# Design review: a minibinder for a Micromonosporaceae luciferase-like protein

## The starting design and its site

The target was a luciferase-like domain-containing protein from Micromonosporaceae, possibly a single domain of it. All structures and binding outcomes here were computed, and none was measured.

Target sequence: MDSLRRFGLWTAGRNWPDTPAEVAAAAAEIEQLGFGSLWIGGSPADDLALPEAILAATSRLIVGTSIVDIWRSDPAVLQASFTRIDDACPGRFVLGLGMGHAPATEATGQRYVRPLTKLRGFLGQLPSVPEEKRMLAALGPKALGLAAEASAGALPYLVPPEHTADARRILGPDRLLVPEHKIILSDDADTARATGRKAIAHYLALPNYTNNLRRYGMTDEDFAGEGSDRWVDTLVAWGDDATVKSRVLEHFEAGADAVALQVLGTSPLPMPEIRRAAALFLS

Starting design: MTEENKKKLKALKKAFKDYAKSGANKKNEDYYYAILMGFFKLANSGGFDASDLDEEEREILFKVLSDVQ

Modelled complex:
Amino acid sequence: MDSLRRFGLWTAGRNWPDTPAEVAAAAAEIEQLGFGSLWIGGSPADDLALPEAILAATSRLIVGTSIVDIWRSDPAVLQASFTRIDDACPGRFVLGLGMGHAPATEATGQRYVRPLTKLRGFLGQLPSVPEEKRMLAALGPKALGLAAEASAGALPYLVPPEHTADARRILGPDRLLVPEHKIILSDDADTARATGRKAIAHYLALPNYTNNLRRYGMTDEDFAGEGSDRWVDTLVAWGDDATVKSRVLEHFEAGADAVALQVLGTSPLPMPEIRRAAALFLS
Amino acid sequence: MTEENKKKLKALKKAFKDYAKSGANKKNEDYYYAILMGFFKLANSGGFDASDLDEEEREILFKVLSDVQ
């Protein structure tokens, strides 16, 4: 945690190749490029096999989940997996947890009620996971308060720098704040917006995200259809190198400790684009 | 669940299975995002509930709809 550095990557578990050798090679290259952290989204399974494989292929990279969904996780299994990994790779694994989303949870037969209460109870079932080795997906003030109270900090997702400023104020000066931000290294507006819109349109179906973004000026007009240009431009940093860099640095100006970059590209794990991002941010 | 929504769910299930079989070399992000949007549109419209789904459909839905952070 202490060696988080300023720039990490966010990738979904499904983005990674199927073979162990390809996973190891990509993980090693991400570390060699100089990224400080790698955040695995899409609710990795309770055995944490992918984070474990990435850690085994690296020596300094901090790996975290961003996030494991508490509605699909067994805390006893998850805690055992955490302990195994933390013992093998001390100081390099962060357990990121989130309270899910109503449409996803209810589609599987569970009732999405009092999600913050559910998250607090879930944390109480993890006595072997120290506060400093877990982080919470948190958007609203109450969730950010819980992240400050019971974790190392927050992993906000799909947020503008104005949210980062609010999150820093609520978390206080000492808790970690690591927002995700999507980037597209292209100044062709039509192509960049089309790519960005496809990647984020499904979040329009999730009130946890749209309610949060209303606090920062988005309206029903922005949420209509597959999202307005403003929806895309706010949530995806696209443009020439200077523009993309400036957009990401706004999160640091707002109080982020690190930014988890989601590099959008032509393949699920877009190593060419990741290399270009490394050249831009880590040189 | 309506007959129209049954057809939509069946089509989305097939599309996801085809995506999953394609391997890393043939996986396409635009195709995946279309599948994901289709599932969320159907879920948001109330086009199914959990009791309408078989076990395979529940597993697919859980994977797809959990890909939101």
């Amino acid at each position: 945690m202490d060696s988080l550095r300023r720039f990490g990557l966010w990738t979904a578990g499904r983005n990674w190749p199927d073979t162990p050798a390809e996973v190891a090679a990509a993980a090693a290259e991400i570390e060699q490029l100089g990224f400080g952290s790698l955040w695995i989204g899409g609710s990795p399974a309770d055995d944490l096999a992918l984070p474990e494989a990435i850690l085994a292929a690296t020596s300094r990279l901090i790996v975290g989940t961003s996030i494991v969904d508490i509605w699909r996780s067994d805390p006893a299994v998850l805690q055992a997996s955490f302990t195994r990994i933390d013992d093998a790779c001390p100081g390099r694994f962060v357990l990121g947890l989130g309270m899910g989303h109503a449409p996803a949870t209810e589609a599987t037969g569970q009732r999405y009620v009092r999600p913050l209460t559910k998250l607090r109870g879930f944390l109480g079932q993890l006595p072997s996971v120290p506060e400093e080795k877990r982080m919470l997906a948190a958007l609203g003030p109450k969730a950010l308060g819980l992240a400050a109270e019971a974790s190392a900090g927050a992993l906000p997702y799909l947020v503008p720098p104005e949210h980062t400023a609010d999150a820093r104020r609520i978390l206080g000066p000492d808790r970690l704040l690591v927002p995700e931000h999507k980037i597209i290294l292209s100044d062709d507006a039509d192509t960049a917006r089309a790519t960005g819109r496809k990647a984020i349109a499904h979040y329009l179906a999730l009130p946890n995200y749209t309610n949060n973004l209303r606090r920062y000026g988005m309206t029903d007009e922005d949420f209509a259809g597959e999202g307005s240009d403003r929806w895309v431009d706010t949530l995806v940093a696209w443009g020439d190198d200077a523009t993309v860099k400036s957009r990401v640095l706004e999160h640091f100006e707002a109080g982020a400790d690190a930014v988890a970059l989601q590099v959008l590209g032509t393949s699920p794990l877009p190593m060419p684009e990741i290399r270009r991002a490394a050249a831009l941010f880590l040189s | 669940m309506t007959e129209e929504n049954k057809k939509k769910l069946k089509a989305l299930k097939k599309a996801f299975k085809d995506y999953a079989k394609s391997g890393a070399n043939k996986k396409n992000e635009d195709y995946y995002y279309a599948i994901l949007m289709g599932f969320f549109k159907l879920a948001n419209s109330g086009g199914f509930d959990a009791s309408d789904l078989d076990e395979e459909e529940r597993e697919i839905l859980f994977k797809v709809l959990s890909d939101v952070q």

The 69-residue binder laid its second helix along target residues K198 to L206 and its third against target A104, A107, T108 and R72. Its tail reached target G42, S66 and Y157. Binder E29 and D67 formed salt bridges with target R14, and binder D30 with target K198.

Each mutant was made from the incumbent, the best design so far, and compared with it. Edits always name binder residues.

## The helical faces and the R14 rim

L65→P replaced a third-helix leucine that rested on target A104. The predicted consequence was weakened binding. The mutant could not be placed reliably on the target. Proline lacks a backbone NH, so it probably disturbed the helix as well as removing the leucine's contact.

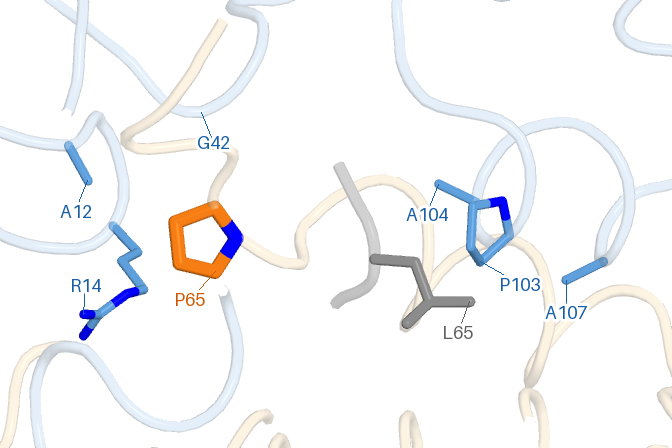
L65→P laid onto the earlier design's pose near target P103, A104 and A107, with the old side chain gray, the new one orange and target residues blue. In every panel, a dashed line is a polar contact in that particular model; a bond that most other predictions lack is treated as absent in the text.

E29→Q neutralized a second-helix glutamate that paired with target R14 and lay against P268. The mutant's modelled engagement likely intensified, and it became the incumbent. Q29 only grazed target R14, N15 and P268, but the pose shifted. Binder K27 gained hydrogen bonds to the backbone of target R14 and W16 and a salt bridge with D18, while binder F40 and F62 lost some packing. Giving up the charge pair may have let the loop settle better.

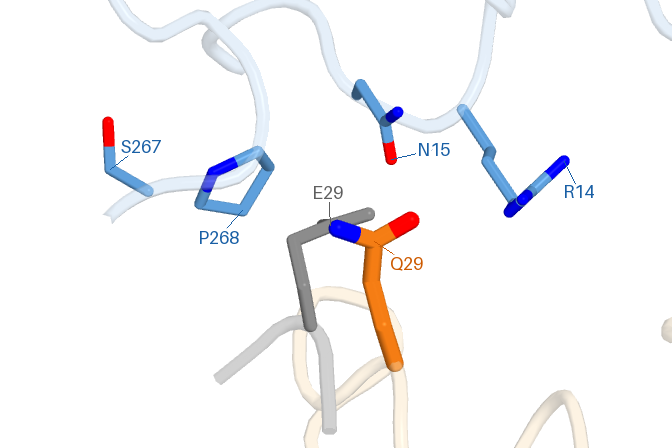
E29→Q beside target R14, N15 and P268.

A43→S added a hydroxyl to a second-helix residue that brushed target P103. The computed outcome was essentially no change, and the incumbent stayed. Serine made the same light contact, and binder F40 regained target H202. This peripheral site seemed to accept either small residue.

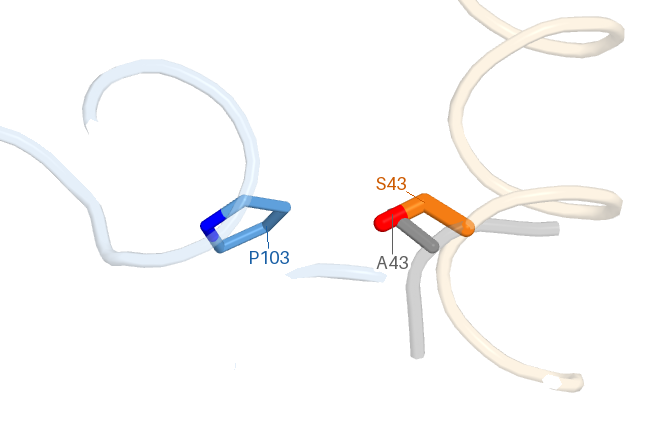
A43→S next to target P103.

K27→P + F40→Y altered the loop lysine that held target R14, W16 and D18, and the second-helix phenylalanine that lay against target P103, A104, A205 and L206. The predicted consequence was weakened binding. P27 made no lasting contact, Y40 lost A104, and in the shifted pose binder F39 left target P103 and A107. Either the lost lysine bonds or a hydroxyl in a nonpolar patch could have been responsible.

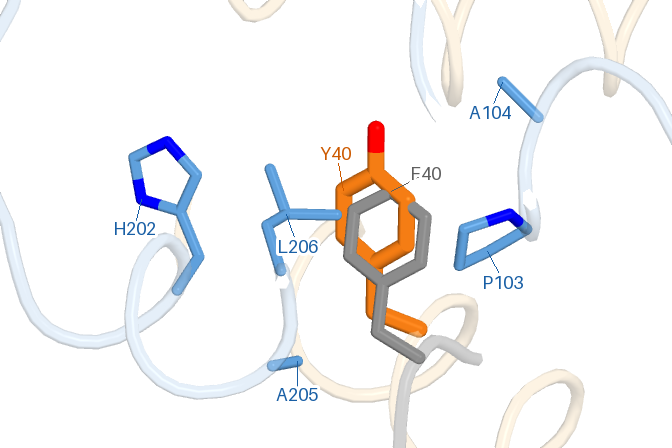
F40→Y among target P103, A104, H202, A205 and L206.

## The acidic contacts with K198 and R14

D30→F replaced the second-helix aspartate that paired with target K198. The mutant's modelled engagement likely faded. The ring lay against target T195, K198 and A199, but the pose moved and binder K27 lost its bonds to the target. Nonpolar contact apparently could not stand in for the salt bridge.

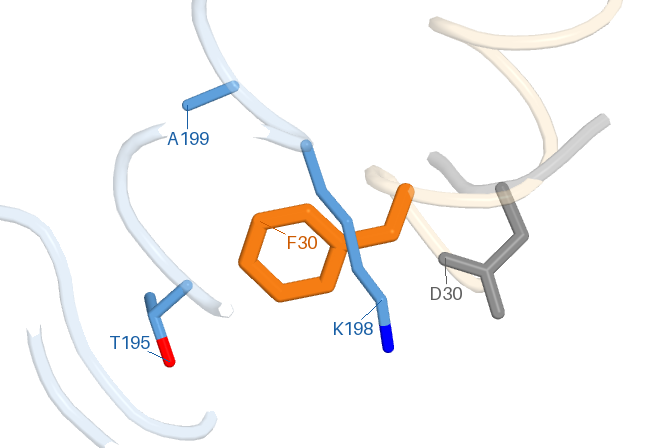
D30→F near target T195, K198 and A199.

D67→T changed a third-helix aspartate that, in the incumbent, leaned on target R14 without its original salt bridge. The computed outcome was an improvement, and the edit was carried forward. Threonine touched target R14 and G42 only lightly, so the contacts did not explain the gain. Removing a poorly paired charge may have made this spot cheaper to bury.

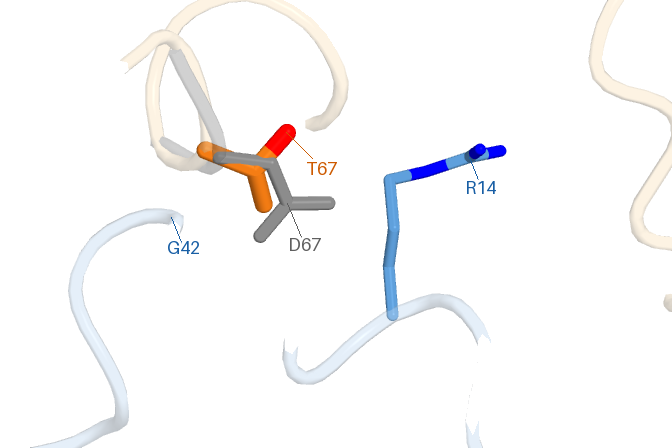
D67→T beside target R14 and G42.

D30→H put a histidine in place of the aspartate paired with target K198. The predicted consequence was greatly weakened binding. No dependable pose emerged. Histidine, like phenylalanine, is larger than aspartate and lacks its negative charge, which suggested that K198 needed a compact acidic partner.

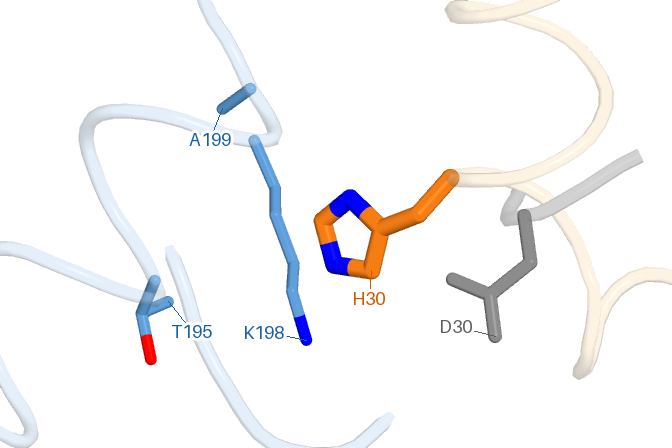
D30→H with target T195, K198 and A199.

## The pocket at W10 and Y157

Q69→K changed the binder's C-terminal glutamine. It sat against target W10, Y157 and Y203, hydrogen-bonded to the backbone of target G42 and S66, and bonded through its own backbone to target H101 and Y209. The mutant's modelled engagement likely faded sharply. Lysine still reached W10, Y157, S66, H101 and Y209 and added I67, but lost Y203 and the G42 bond. A long, charged side chain was probably a poor substitute for a neutral amide in this pocket.

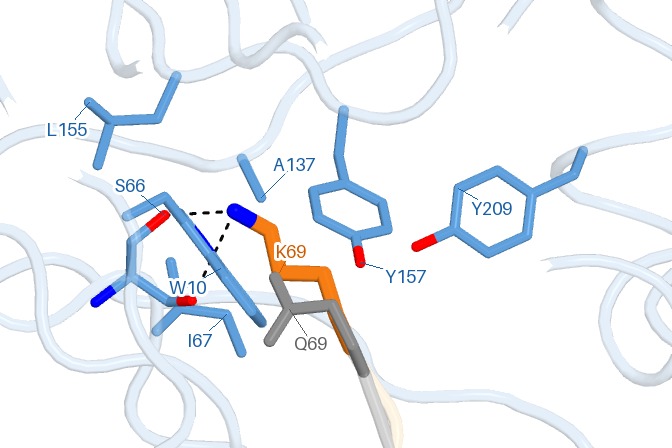
Q69→K among target W10, S66, I67, Y157 and Y209.

A24→G + Q69→N trimmed a loop alanine that by then had no persistent target contact and shortened the same terminal glutamine. The computed outcome was an improvement, and both edits entered the incumbent. N69 kept the glutamine's hydrogen bonds and its contacts with target W10 and Y157, though not Y203. G24 stayed clear of the target, but binder K26 now bonded to the backbone of target R14 and W16, and binder Q29 to target N15. Glycine may have freed the loop, or the shorter amide may have fitted better; neither was tested alone.

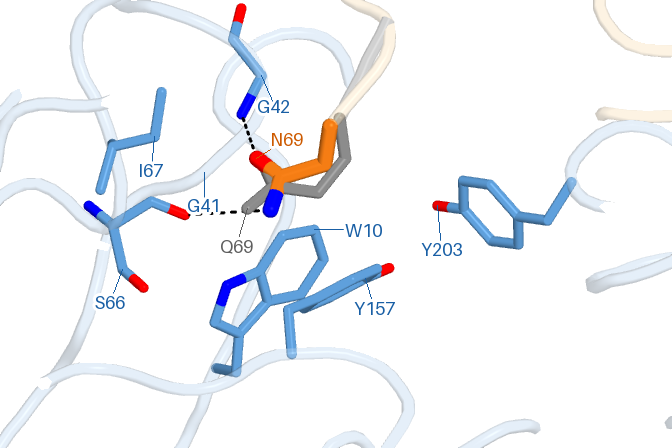
Q69→N among target W10, G42, S66, Y157 and Y203.

## The face along K198 to H202

M37→Y enlarged a second-helix methionine that rested on target A201 and H202. The predicted consequence was weakened binding. Tyrosine kept both contacts, reached target E226 and hydrogen-bonded to the backbone of G225. However, binder K26 lost its hydrogen bonds to target R14 and W16, and binder F48 left target A107. The rigid ring may have gained local contacts at the expense of the overall fit.

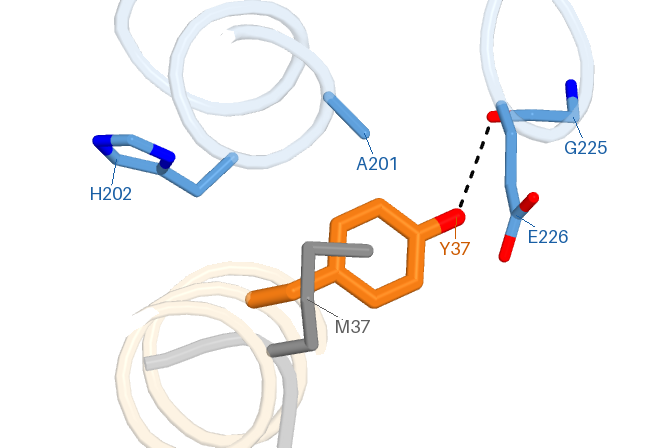
M37→Y near target A201, H202, G225 and E226.

Y33→F removed the hydroxyl from a second-helix tyrosine lying against target K198, A199 and H202. The mutant's modelled engagement likely faded. Phenylalanine touched the same residues, yet binder K26 lost its hydrogen bonds to target R14 and W16, and binder Q29 its bond to N15. The hydroxyl may have helped organize that region, although it showed no target hydrogen bond of its own.

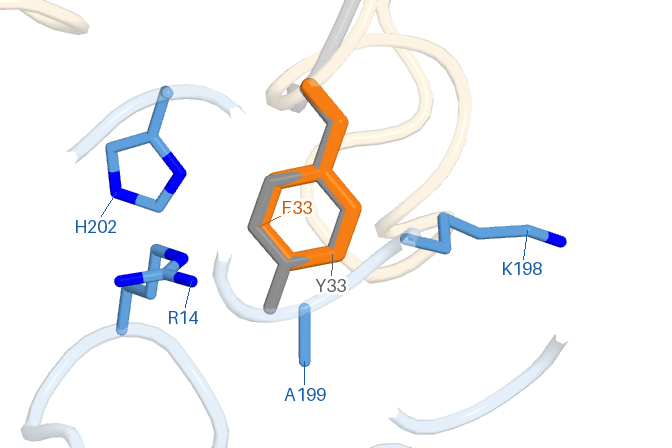
Y33→F with target R14, K198, A199 and H202.

## The tail and the rim at R14 and N15

V68→I lengthened a tail valine that skimmed target H101 and L206. The computed outcome was a loss. Isoleucine added faint contacts with target A104 and Y203, while binder F39 came off target P103. The extra bulk may have nudged the binder without making firm contact.

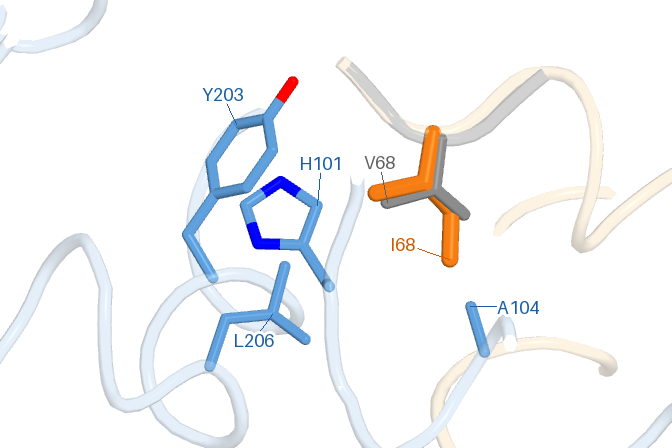
V68→I among target H101, A104, Y203 and L206.

N25→F replaced a loop asparagine that lay against target R14 and hydrogen-bonded to N15. The predicted consequence was weakened binding. The ring still met R14 but could not bond to N15, and the bonds from binder K26 to target R14 and from binder Q29 to target N15 also disappeared. The amide probably supported this polar network.

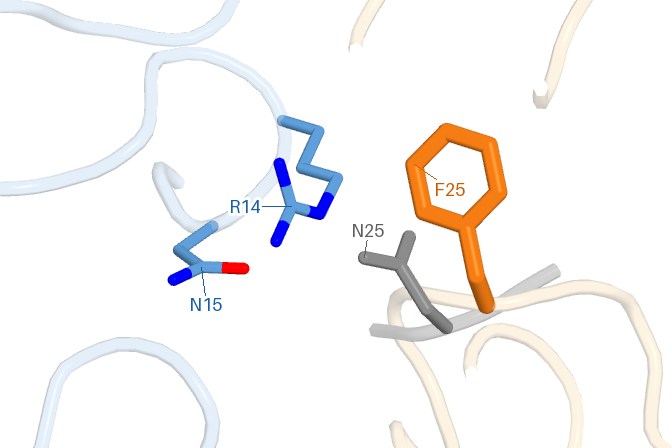
N25→F beside target R14 and N15.

Y32→Q + N69→Q changed the second-helix tyrosine resting on target R14 and the terminal asparagine held by target W10, Y157, G42, S66, H101 and Y209. The mutant's modelled engagement likely faded. Q69 reproduced the asparagine's contacts, whereas Q32 hardly reached R14. Binder Q29 also lost its bond to R14, and binder T67 left target G42. Losing the ring against the arginine was a plausible cause, but the two edits could not be separated.

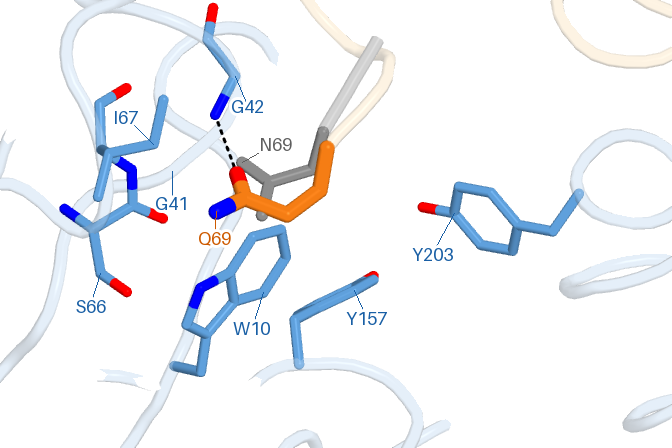
N69→Q among target W10, G42, S66 and Y157.

## What this target wants

The best design carried A24→G + E29→Q + D67→T + Q69→N. It was predicted to bind far better than the start, with a confidently modelled interface.

Final design: MTEENKKKLKALKKAFKDYAKSGGNKKNQDYYYAILMGFFKLANSGGFDASDLDEEEREILFKVLSTVN

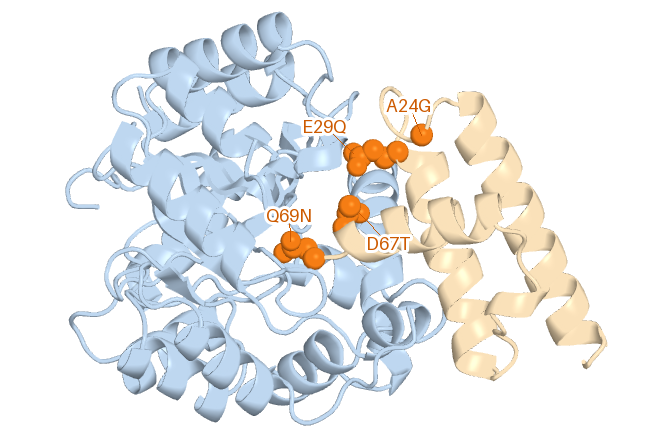
The whole final complex, with the target pale blue, the binder pale orange and side chains that differ from the start as orange spheres.

The predictions favored an acid at binder position 30, facing target K198, and a neutral amide at 69, in the pocket formed by target W10, Y157, G42 and S66. Around target R14, N15, W16 and D18, they favored the binder's neutral polar N25, Q29 and T67, with a loop lysine (finally K26) bonding to the target backbone and D18. Binder Y32 covered R14, though it was never tested alone.

Binder Y33, L36, M37 and F40 supplied aromatic and nonpolar packing along target K198 to L206, while binder F39, F48, F62 and L65 covered target P103 to T108. Position 43 tolerated alanine or serine.

The predictions argued against acids at binder positions 29 and 67, despite the nearby arginine. They also disfavored phenylalanine or histidine at 30, lysine at 69, proline at 65, phenylalanine at 25 or 33, tyrosine at 37 and isoleucine at 68. Extra local contacts tended not to pay when the binder's loop lost its hold on the R14 rim.